Scientist: What kind of surface does the binder cover on this target, a flavin reductase family protein from Propionibacteriales?

Colleague: Mostly β-strands with a little adjoining loop, where hydrophobic and polar side chains lie together. All the structures and binding changes here come from computer predictions, with nothing measured at the bench.

Scientist: Here is the target: MSAHPAYGTRQPGISLVPAIPEPAVSPELYRSVFRLHAGGVAAITAAAGSAPVGFTATSVVSVSLNPPMVSFSLSNSASSFSVVDRASYAAINLLAADQSELAVRFATSGIDRFAHPTRWSTLADGTPVLDDAASLLHGRIAHRFAVGDHQIVVLRLLTAEVRRPYRPLVYHDGGYGALAGSGDLR

And here is the starting design, a 64-residue minibinder: SDEDYEGKTAQELLAILTEYFRENGVDVDENDIKQMQTVAAAVVLVLEDPGFDLKAYVDAAKKS

Predicted starting complex, target first:
Amino acid sequence: MSAHPAYGTRQPGISLVPAIPEPAVSPELYRSVFRLHAGGVAAITAAAGSAPVGFTATSVVSVSLNPPMVSFSLSNSASSFSVVDRASYAAINLLAADQSELAVRFATSGIDRFAHPTRWSTLADGTPVLDDAASLLHGRIAHRFAVGDHQIVVLRLLTAEVRRPYRPLVYHDGGYGALAGSGDLR
Amino acid sequence: SDEDYEGKTAQELLAILTEYFRENGVDVDENDIKQMQTVAAAVVLVLEDPGFDLKAYVDAAKKS
């Protein structure tokens, strides 16, 4: 596993590029490009002495094996932001290809994402976890970084579990899908 | 220097390490969340792993 799952291959002296690039990449162009970038899907869950929150993310990235650390990001405007910002722990619920409905639920605004039929439970430290997640990562929030209109959150992992063999749920081009089998790769 | 990072917050180190990456040939766009996750990971390792070799980490990012 790399120290960082980074894209495209990916690079000299004092940079003359301005710290904030000129606006040559519109938000619309940015979205059209990243709509085509495939991402593995998780639901992030947390609580801070309150009702649980959770949201669907494609930003889960490994940080380190030793010590074991992982990161994710969320928008400052996300409904879960205030709870995640106050939480001491979080869970990353990795989703299987057959769990697109759970991913959609945790991406839908204005509903109680933890209401029935969501099956969930609480770890000893108060962290909510999704009982049906294919894999679970749980950890202490070690650091937060403000980056533009987002926050990057880094977990120091306390536990990790693969609950069942699975193909990962993948987000691509505005939809959810699965990886093809090895004999079917194109 | 040896004490450049002493007393700095994680957020301050993010800015410092962004420039360190650039000085060592890794072009970092601070508006790119994935690139900034790489820099943030380095900050965390500087803070939490006394044996962490930042130069080696940056060199590995340069080759990726």
């Amino acid at each position: 596993m790399s120290a960082h799952p980074a894209y495209g291959t990916r690079q000299p002296g004092i940079s003359l590029v301005p710290a904030i690039p000129e606006p040559a990449v519109s938000p619309e162009l940015y979205r059209s490009v990243f709509r085509l970038h495939a991402g593995g899907v998780a639901a992030i869950t947390a609580a801070a002495g309150s009702a649980p929150v959770g949201f669907t993310a494609t930003s889960v990235v490994s940080v380190s094996l030793n010590p074991p650390m992982v990161s994710f990001s969320l928008s400052n405007s996300a409904s879960s932001f205030s709870v995640v910002d106050r939480a001491s722990y979080a869970a990353i619920n990795l989703l299987a290809a057959d769990q697109s409905e759970l991913a959609v639920r945790f991406a839908t605004s204005g509903i109680d994402r933890f209401a029935h039929p969501t099956r969930w439970s609480t770890l000893a430290d108060g962290t909510p976890v999704l009982d049906d997640a294919a894999s679970l990562l749980h950890g202490r929030i070690a650091h937060r970084f403000a980056v533009g209109d987002h926050q990057i959150v880094v977990l120091r992992l306390l536990t990790a579990e693969v609950r069942r063999p699975y193909r990962p749920l993948v987000y691509h081009d505005g939809g959810y899908g699965a990886l093809a089998g090895s004999g079917d790769l194109r | 220097s040896d004490e450049d990072y002493e007393g700095k917050t994680a957020q301050e180190l993010l800015a410092i390490l962004t420039e360190y990456f650039r000085e060592n040939g890794v072009d970092v766009d601070e508006n790119d969340i994935k690139q900034m996750q790489t820099v943030a990971a380095a900050v965390v390792l500087v803070l939490e792993d006394p044996g962490f070799d930042l130069k080696a980490y940056v060199d590995a990012a340069k080759k990726s």

What happens with the substitution L45R in the binder's second helix?

Colleague: Predicted affinity rises sharply, and this becomes the running best. The starting design has no reliable placement on the target, whereas this one docks with R45 against the target's S64. Arginine's long stem and polar tip may suit the neighborhood of a serine better than leucine does, though one contact hardly explains so large a gain.

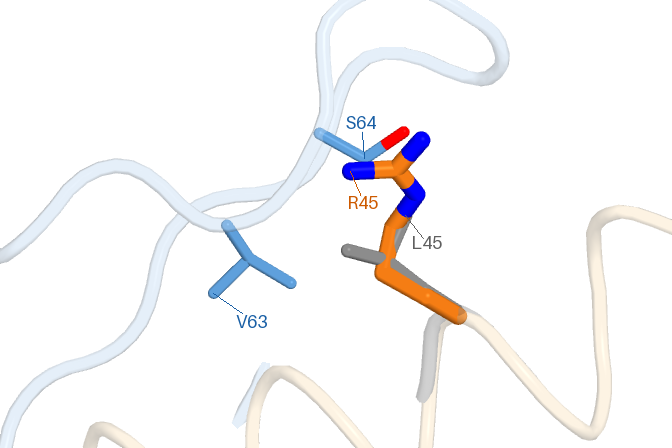
L45R beside the target's V63 and S64, with the old side chain gray, the new one orange and target residues blue. These views use one predicted model apiece and draw its polar contacts as dashes; some don't hold up in repeat predictions, and the text doesn't count them.

Scientist: And E48I, further along that helix?

Colleague: It is predicted to bind far worse. E48 lies against the target's P67 and M69 and hydrogen-bonds to its H143. Isoleucine keeps only the P67 contact and cannot form that bond. The binder also shifts, and its I33 loses touch with the target's S73 and I152, so the disruption reaches the helix's other end.

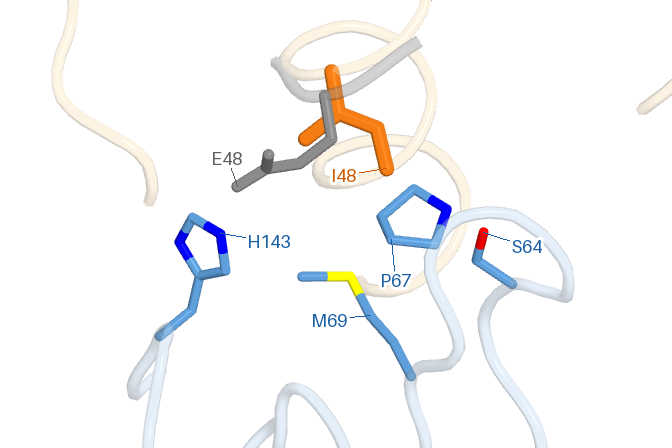
E48I with the target's S64, P67, M69 and H143.

Scientist: What about Q37K?

Colleague: That is expected to hurt badly. Q37, in the second helix, hydrogen-bonds to the target's S71 and the backbone of its S59, while resting on its I152. With lysine, no dependable docking remains. Glutamine's amide both donates and accepts hydrogen bonds, whereas lysine only donates and brings a charge, which probably suits this spot poorly.

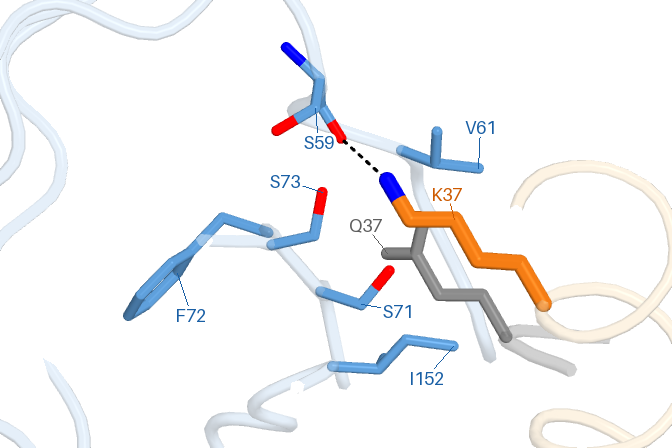
Q37K with the target's S59, S71 and I152.

Scientist: How does L47P fare?

Colleague: It is predicted to be strongly deleterious. L47 only grazes the target's H143, yet the binder's placement becomes uncertain. The likelier cause is the backbone: proline lacks an amide hydrogen and could distort the end of the second helix, right beside E48.

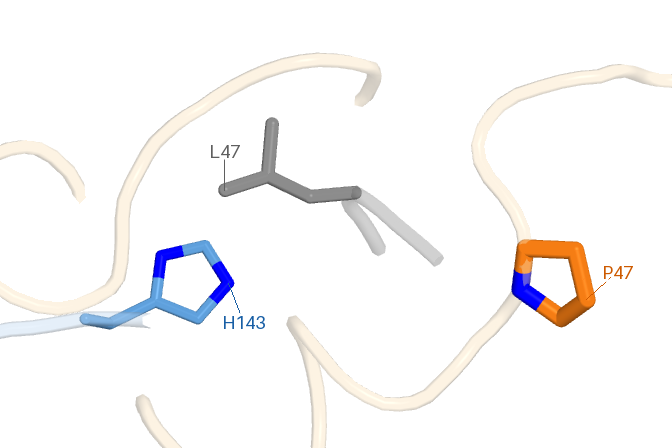
L47P near the target's H143.

Scientist: Suppose a design combines A10V, D27N and A40Q.

Colleague: Predicted affinity falls steeply, with no clear binding mode. In the running best, A10 in the first helix touches the target's F145, and A40 in the second meets both F145 and I152. The binder's loop residue D27 forms a salt bridge with the target's R10. This design enlarges both alanines and removes that negative charge, so the causes can't be separated.

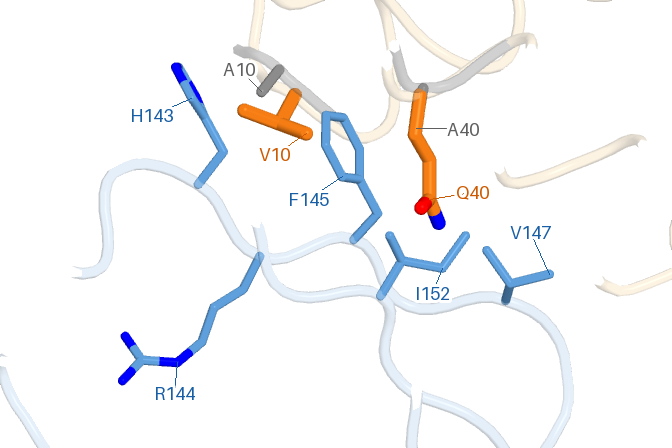
A40Q and A10V with the target's H143, F145, V147 and I152.

Scientist: What do L47M, E48N and D49Q do together?

Colleague: They are expected to hurt greatly, and the docking becomes unreliable. L47 and the loop residue D49 only brush the target's H143 and N66, respectively. E48 has more to lose, since asparagine is shorter and uncharged and may not reach H143. That makes it a suspect, but this design doesn't isolate it.

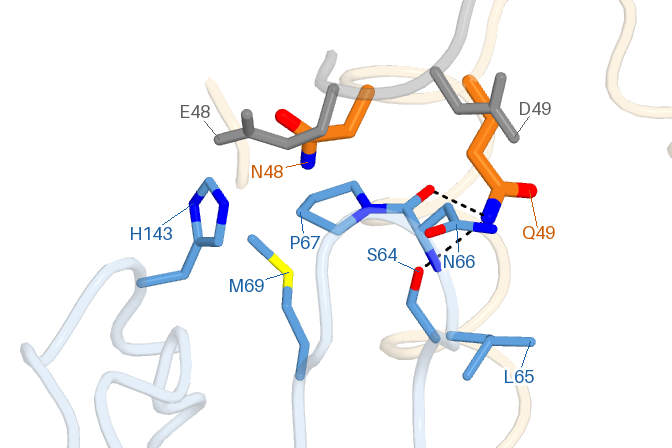
E48N and D49Q with the target's N66, P67, M69 and H143.

Scientist: And E48Q alone?

Colleague: The design is predicted to bind much worse, without a settled position on the target. Glutamine is nearly glutamate's size and can still hydrogen-bond, so shape and polarity seem insufficient. Taken with the isoleucine result, this suggests that the negatively charged carboxylate matters beside the target's H143.

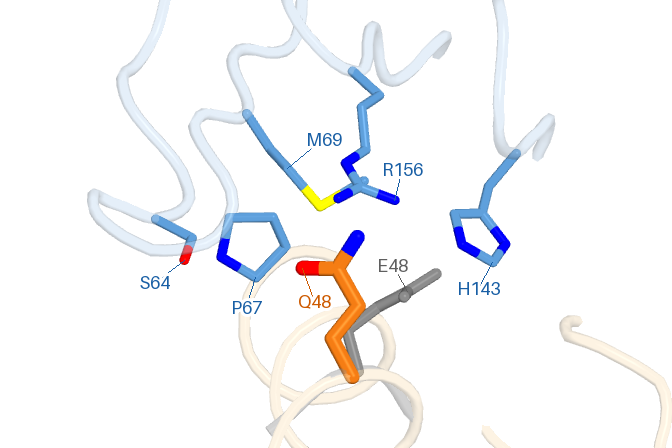
E48Q with the target's P67, M69, H143 and R156.

Scientist: How about R22Y, A40L and D49Q?

Colleague: That combination is predicted to be highly deleterious. R22, in the first helix, sits near the target's R10, so tyrosine should remove a repulsion, and D49 has little contact to lose. Yet no convincing complex forms. Leucine at 40 may crowd the target's F145 and I152, although any of the three could contribute.

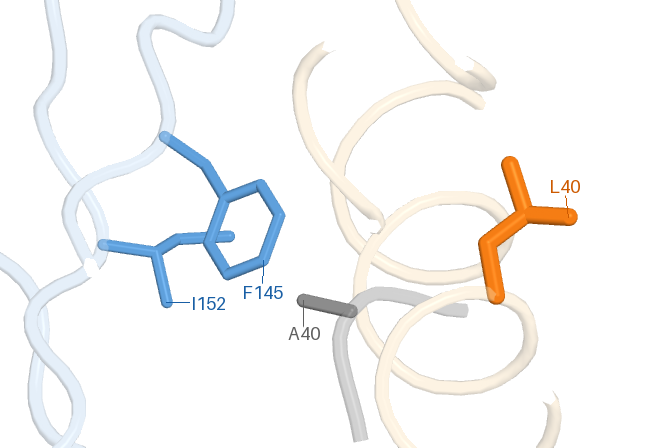
A40L with the target's F145 and I152.

Scientist: What if L14V and R22I accompany E48Q?

Colleague: Predicted affinity drops a long way, and the placement is doubtful. Valine shortens a first-helix side chain that rests on the target's F145, while isoleucine removes the positive charge near its R10. E48Q already causes such a drop alone, so we learn only that the other two don't rescue it.

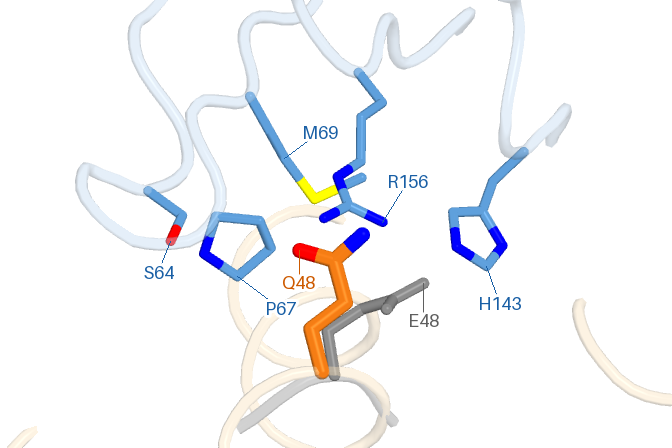
E48Q with the target's S64, P67, M69 and H143.

Scientist: What does A10P do?

Colleague: It is predicted to be beneficial, and joins R45 in the running best. Proline touches the target's F145 just as alanine does, with the binder sitting somewhat differently. Its compact ring may fit well against the aromatic face. Position 10 is also at the beginning of the first helix, where proline is usually well tolerated.

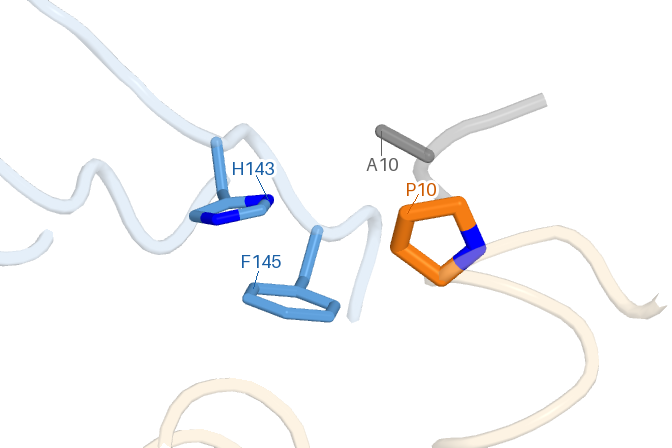
A10P with the target's H143 and F145.

Scientist: And P10F at the same position?

Colleague: Predicted affinity falls heavily. The contact between P10 and the target's F145 gives way to an uncertain docking. Two aromatic rings can pack well, but alanine and proline both fit here, so phenylalanine is probably too big.

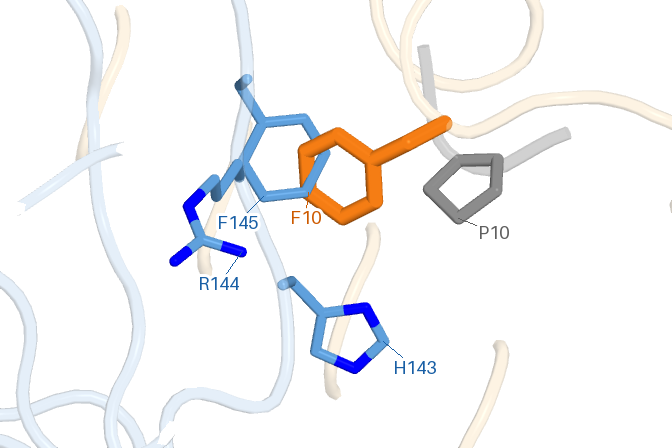
P10F with the target's H143, R144 and F145.

Scientist: What comes of Y5F, T18V and G51D?

Colleague: This design is predicted to bind better, and all three carry forward in the running best. Positions 5 and 51 are in loops and 18 is in the first helix, and none has a lasting target contact before or after. The binder shifts, perhaps through changes in its own packing, but the contacts neither explain the gain nor single out a substitution.

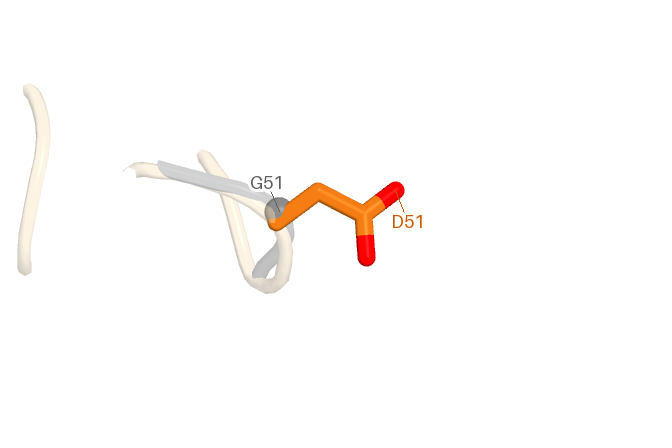
G51D, with no target residue close enough to draw.

Scientist: Take E23K, V26Y and A40V together.

Colleague: They are expected to hurt severely, leaving no trustworthy placement. E23 in the first helix and V26 in the following loop have no persistent target contacts. Only A40 does, against the target's F145 and I152, but a charge reversal or a bulky loop residue could also disturb the binder.

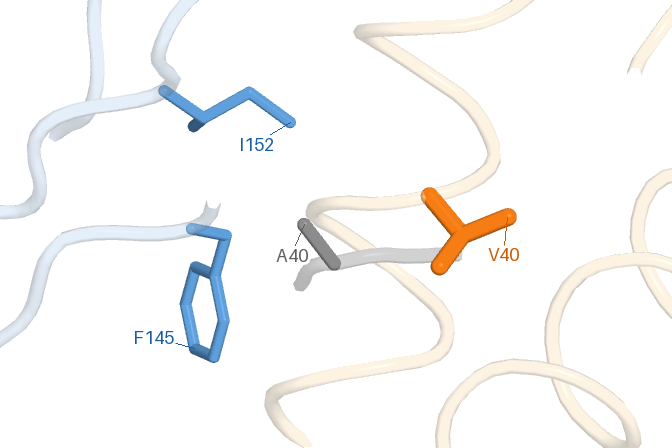
A40V with the target's F145 and I152.

Scientist: Then what about A40V by itself?

Colleague: It is predicted to bind far worse. Valine still touches the target's F145 and I152, but the binder moves. Its K34 gains a hydrogen bond to the target's H37, while its I33 loses contact with I152. I infer that two extra methyl groups push the helix out of its close fit, consistent with the designs carrying glutamine or leucine here.

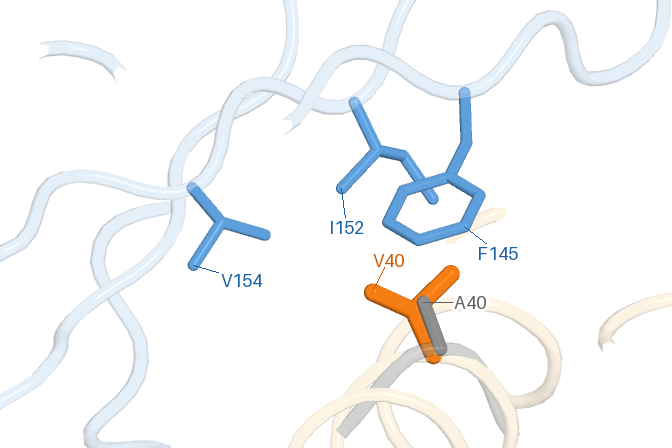
A40V with the target's F145, I152 and V154.

Scientist: How does a design with D32W, K34I and R45L do?

Colleague: Predicted affinity falls drastically, and the docking is no longer credible. The loop residue D32 has no regular target contact, while K34 in the second helix lies against the target's S59, and R45 against its S64. Restoring leucine undoes the earlier gain at 45, a plausible cause, though two other charged residues turn hydrophobic as well.

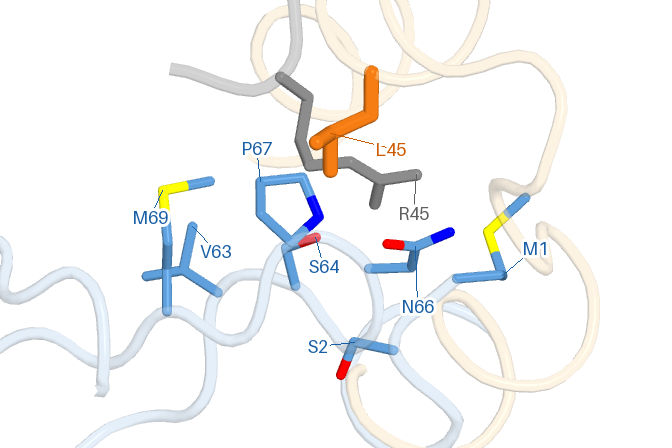
R45L with the target's V63, S64, N66 and P67.

Scientist: And Q11I, M36A and R45H?

Colleague: The set is predicted to be very deleterious, with no clear binding position. Q11 in the first helix rests on the target's A146 and hydrogen-bonds to its backbone, which an isoleucine side chain cannot do. Alanine lacks the reach of M36, which meets the target's V147, and histidine is shorter than R45 and mostly uncharged. Each could contribute.

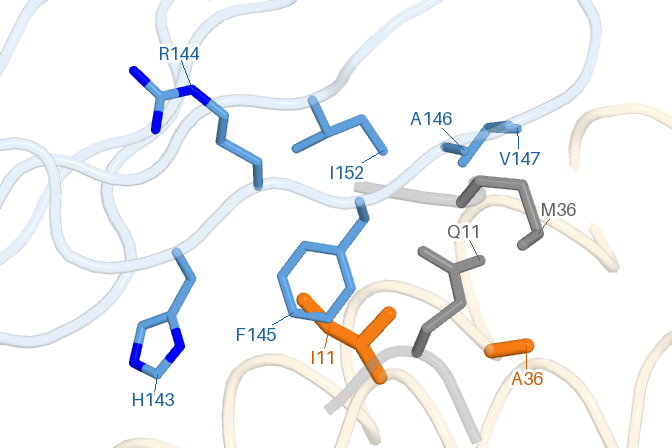
Q11I and M36A with the target's F145, A146 and V147.

Scientist: What about K34A?

Colleague: It is predicted to be neutral, so the running best keeps lysine. The contact with the target's S59 disappears and the binder shifts, while alanine finds no steady partner. That contact apparently adds little.

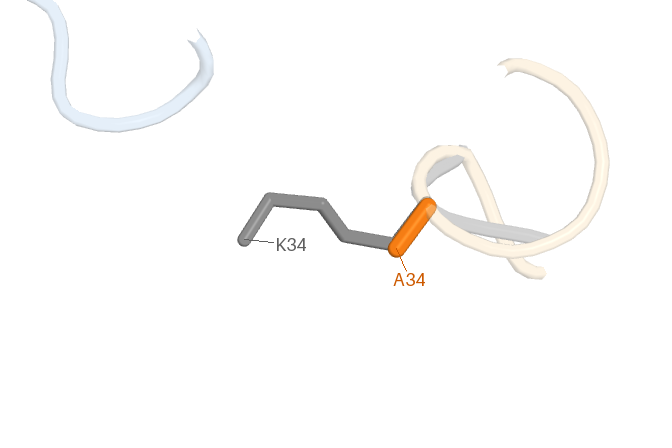
K34A, with no target residue near enough to be shown.

Scientist: And V26Y on its own?

Colleague: It is expected to hurt a great deal. V26 makes no consistent target contact, yet tyrosine leaves the binder without a reliable placement. The contacts don't explain this, though a large ring might disrupt the loop between the helices.

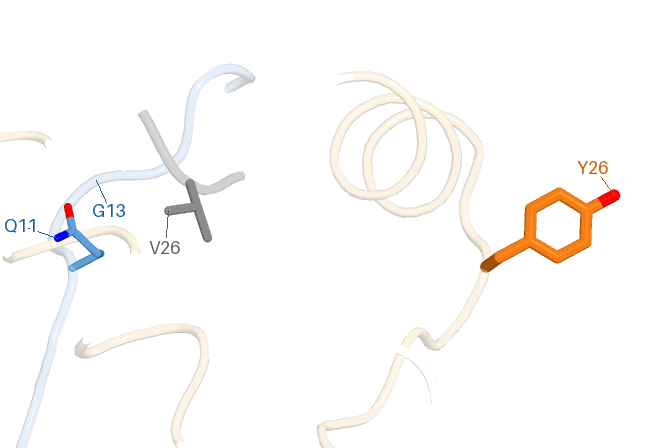
V26Y with the target's Q11 and G13.

Scientist: Which design is best overall?

Colleague: The one carrying Y5F, A10P, T18V, L45R and G51D. It has a confidently modelled interface and is predicted to bind far better than the start. Its sequence is: SDEDFEGKTPQELLAILVEYFRENGVDVDENDIKQMQTVAAAVVRVLEDPDFDLKAYVDAAKKS

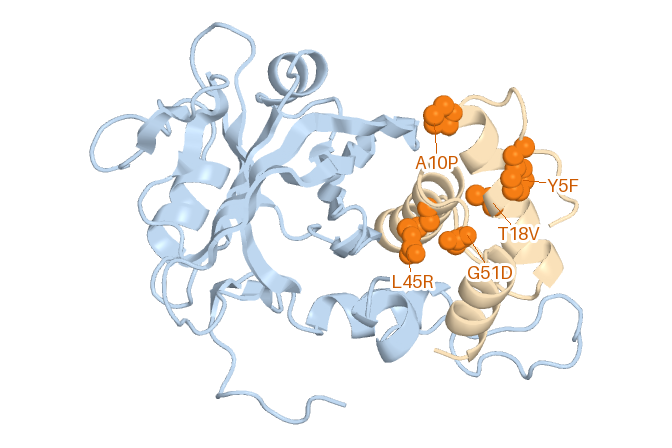
The final complex, with the target pale blue, the binder pale orange and side chains that differ from the start as orange spheres.

Scientist: So what does this target want from a binder?

Colleague: The predictions favor a helix lying closely across its strands, supported by a second helix. The target's F145 is central, met by the binder's P10, L14, A40, V43 and V44. The binder's V44 also reaches the target's V63, M69, H143 and V154, with A41 on V63 too, while I33 and M36 cover the target's V147. These hydrophobic positions and Q11's backbone hydrogen bond feature in the modelled interface, though most aren't tested singly.

The clearest predicted preferences are a compact residue at binder position 10, ideally proline, and alanine at 40. Among polar side chains, they favor glutamine at 37 for the target's S59 and S71, arginine at 45 against its S64, and glutamate at 48 for its H143. The binder's K34 appears dispensable. They argue against bulk at 10 or 40, lysine at 37, losing the charge at 48, proline late in the helix at 47, and tyrosine at 26, even though the valine there has no steady contact with the target.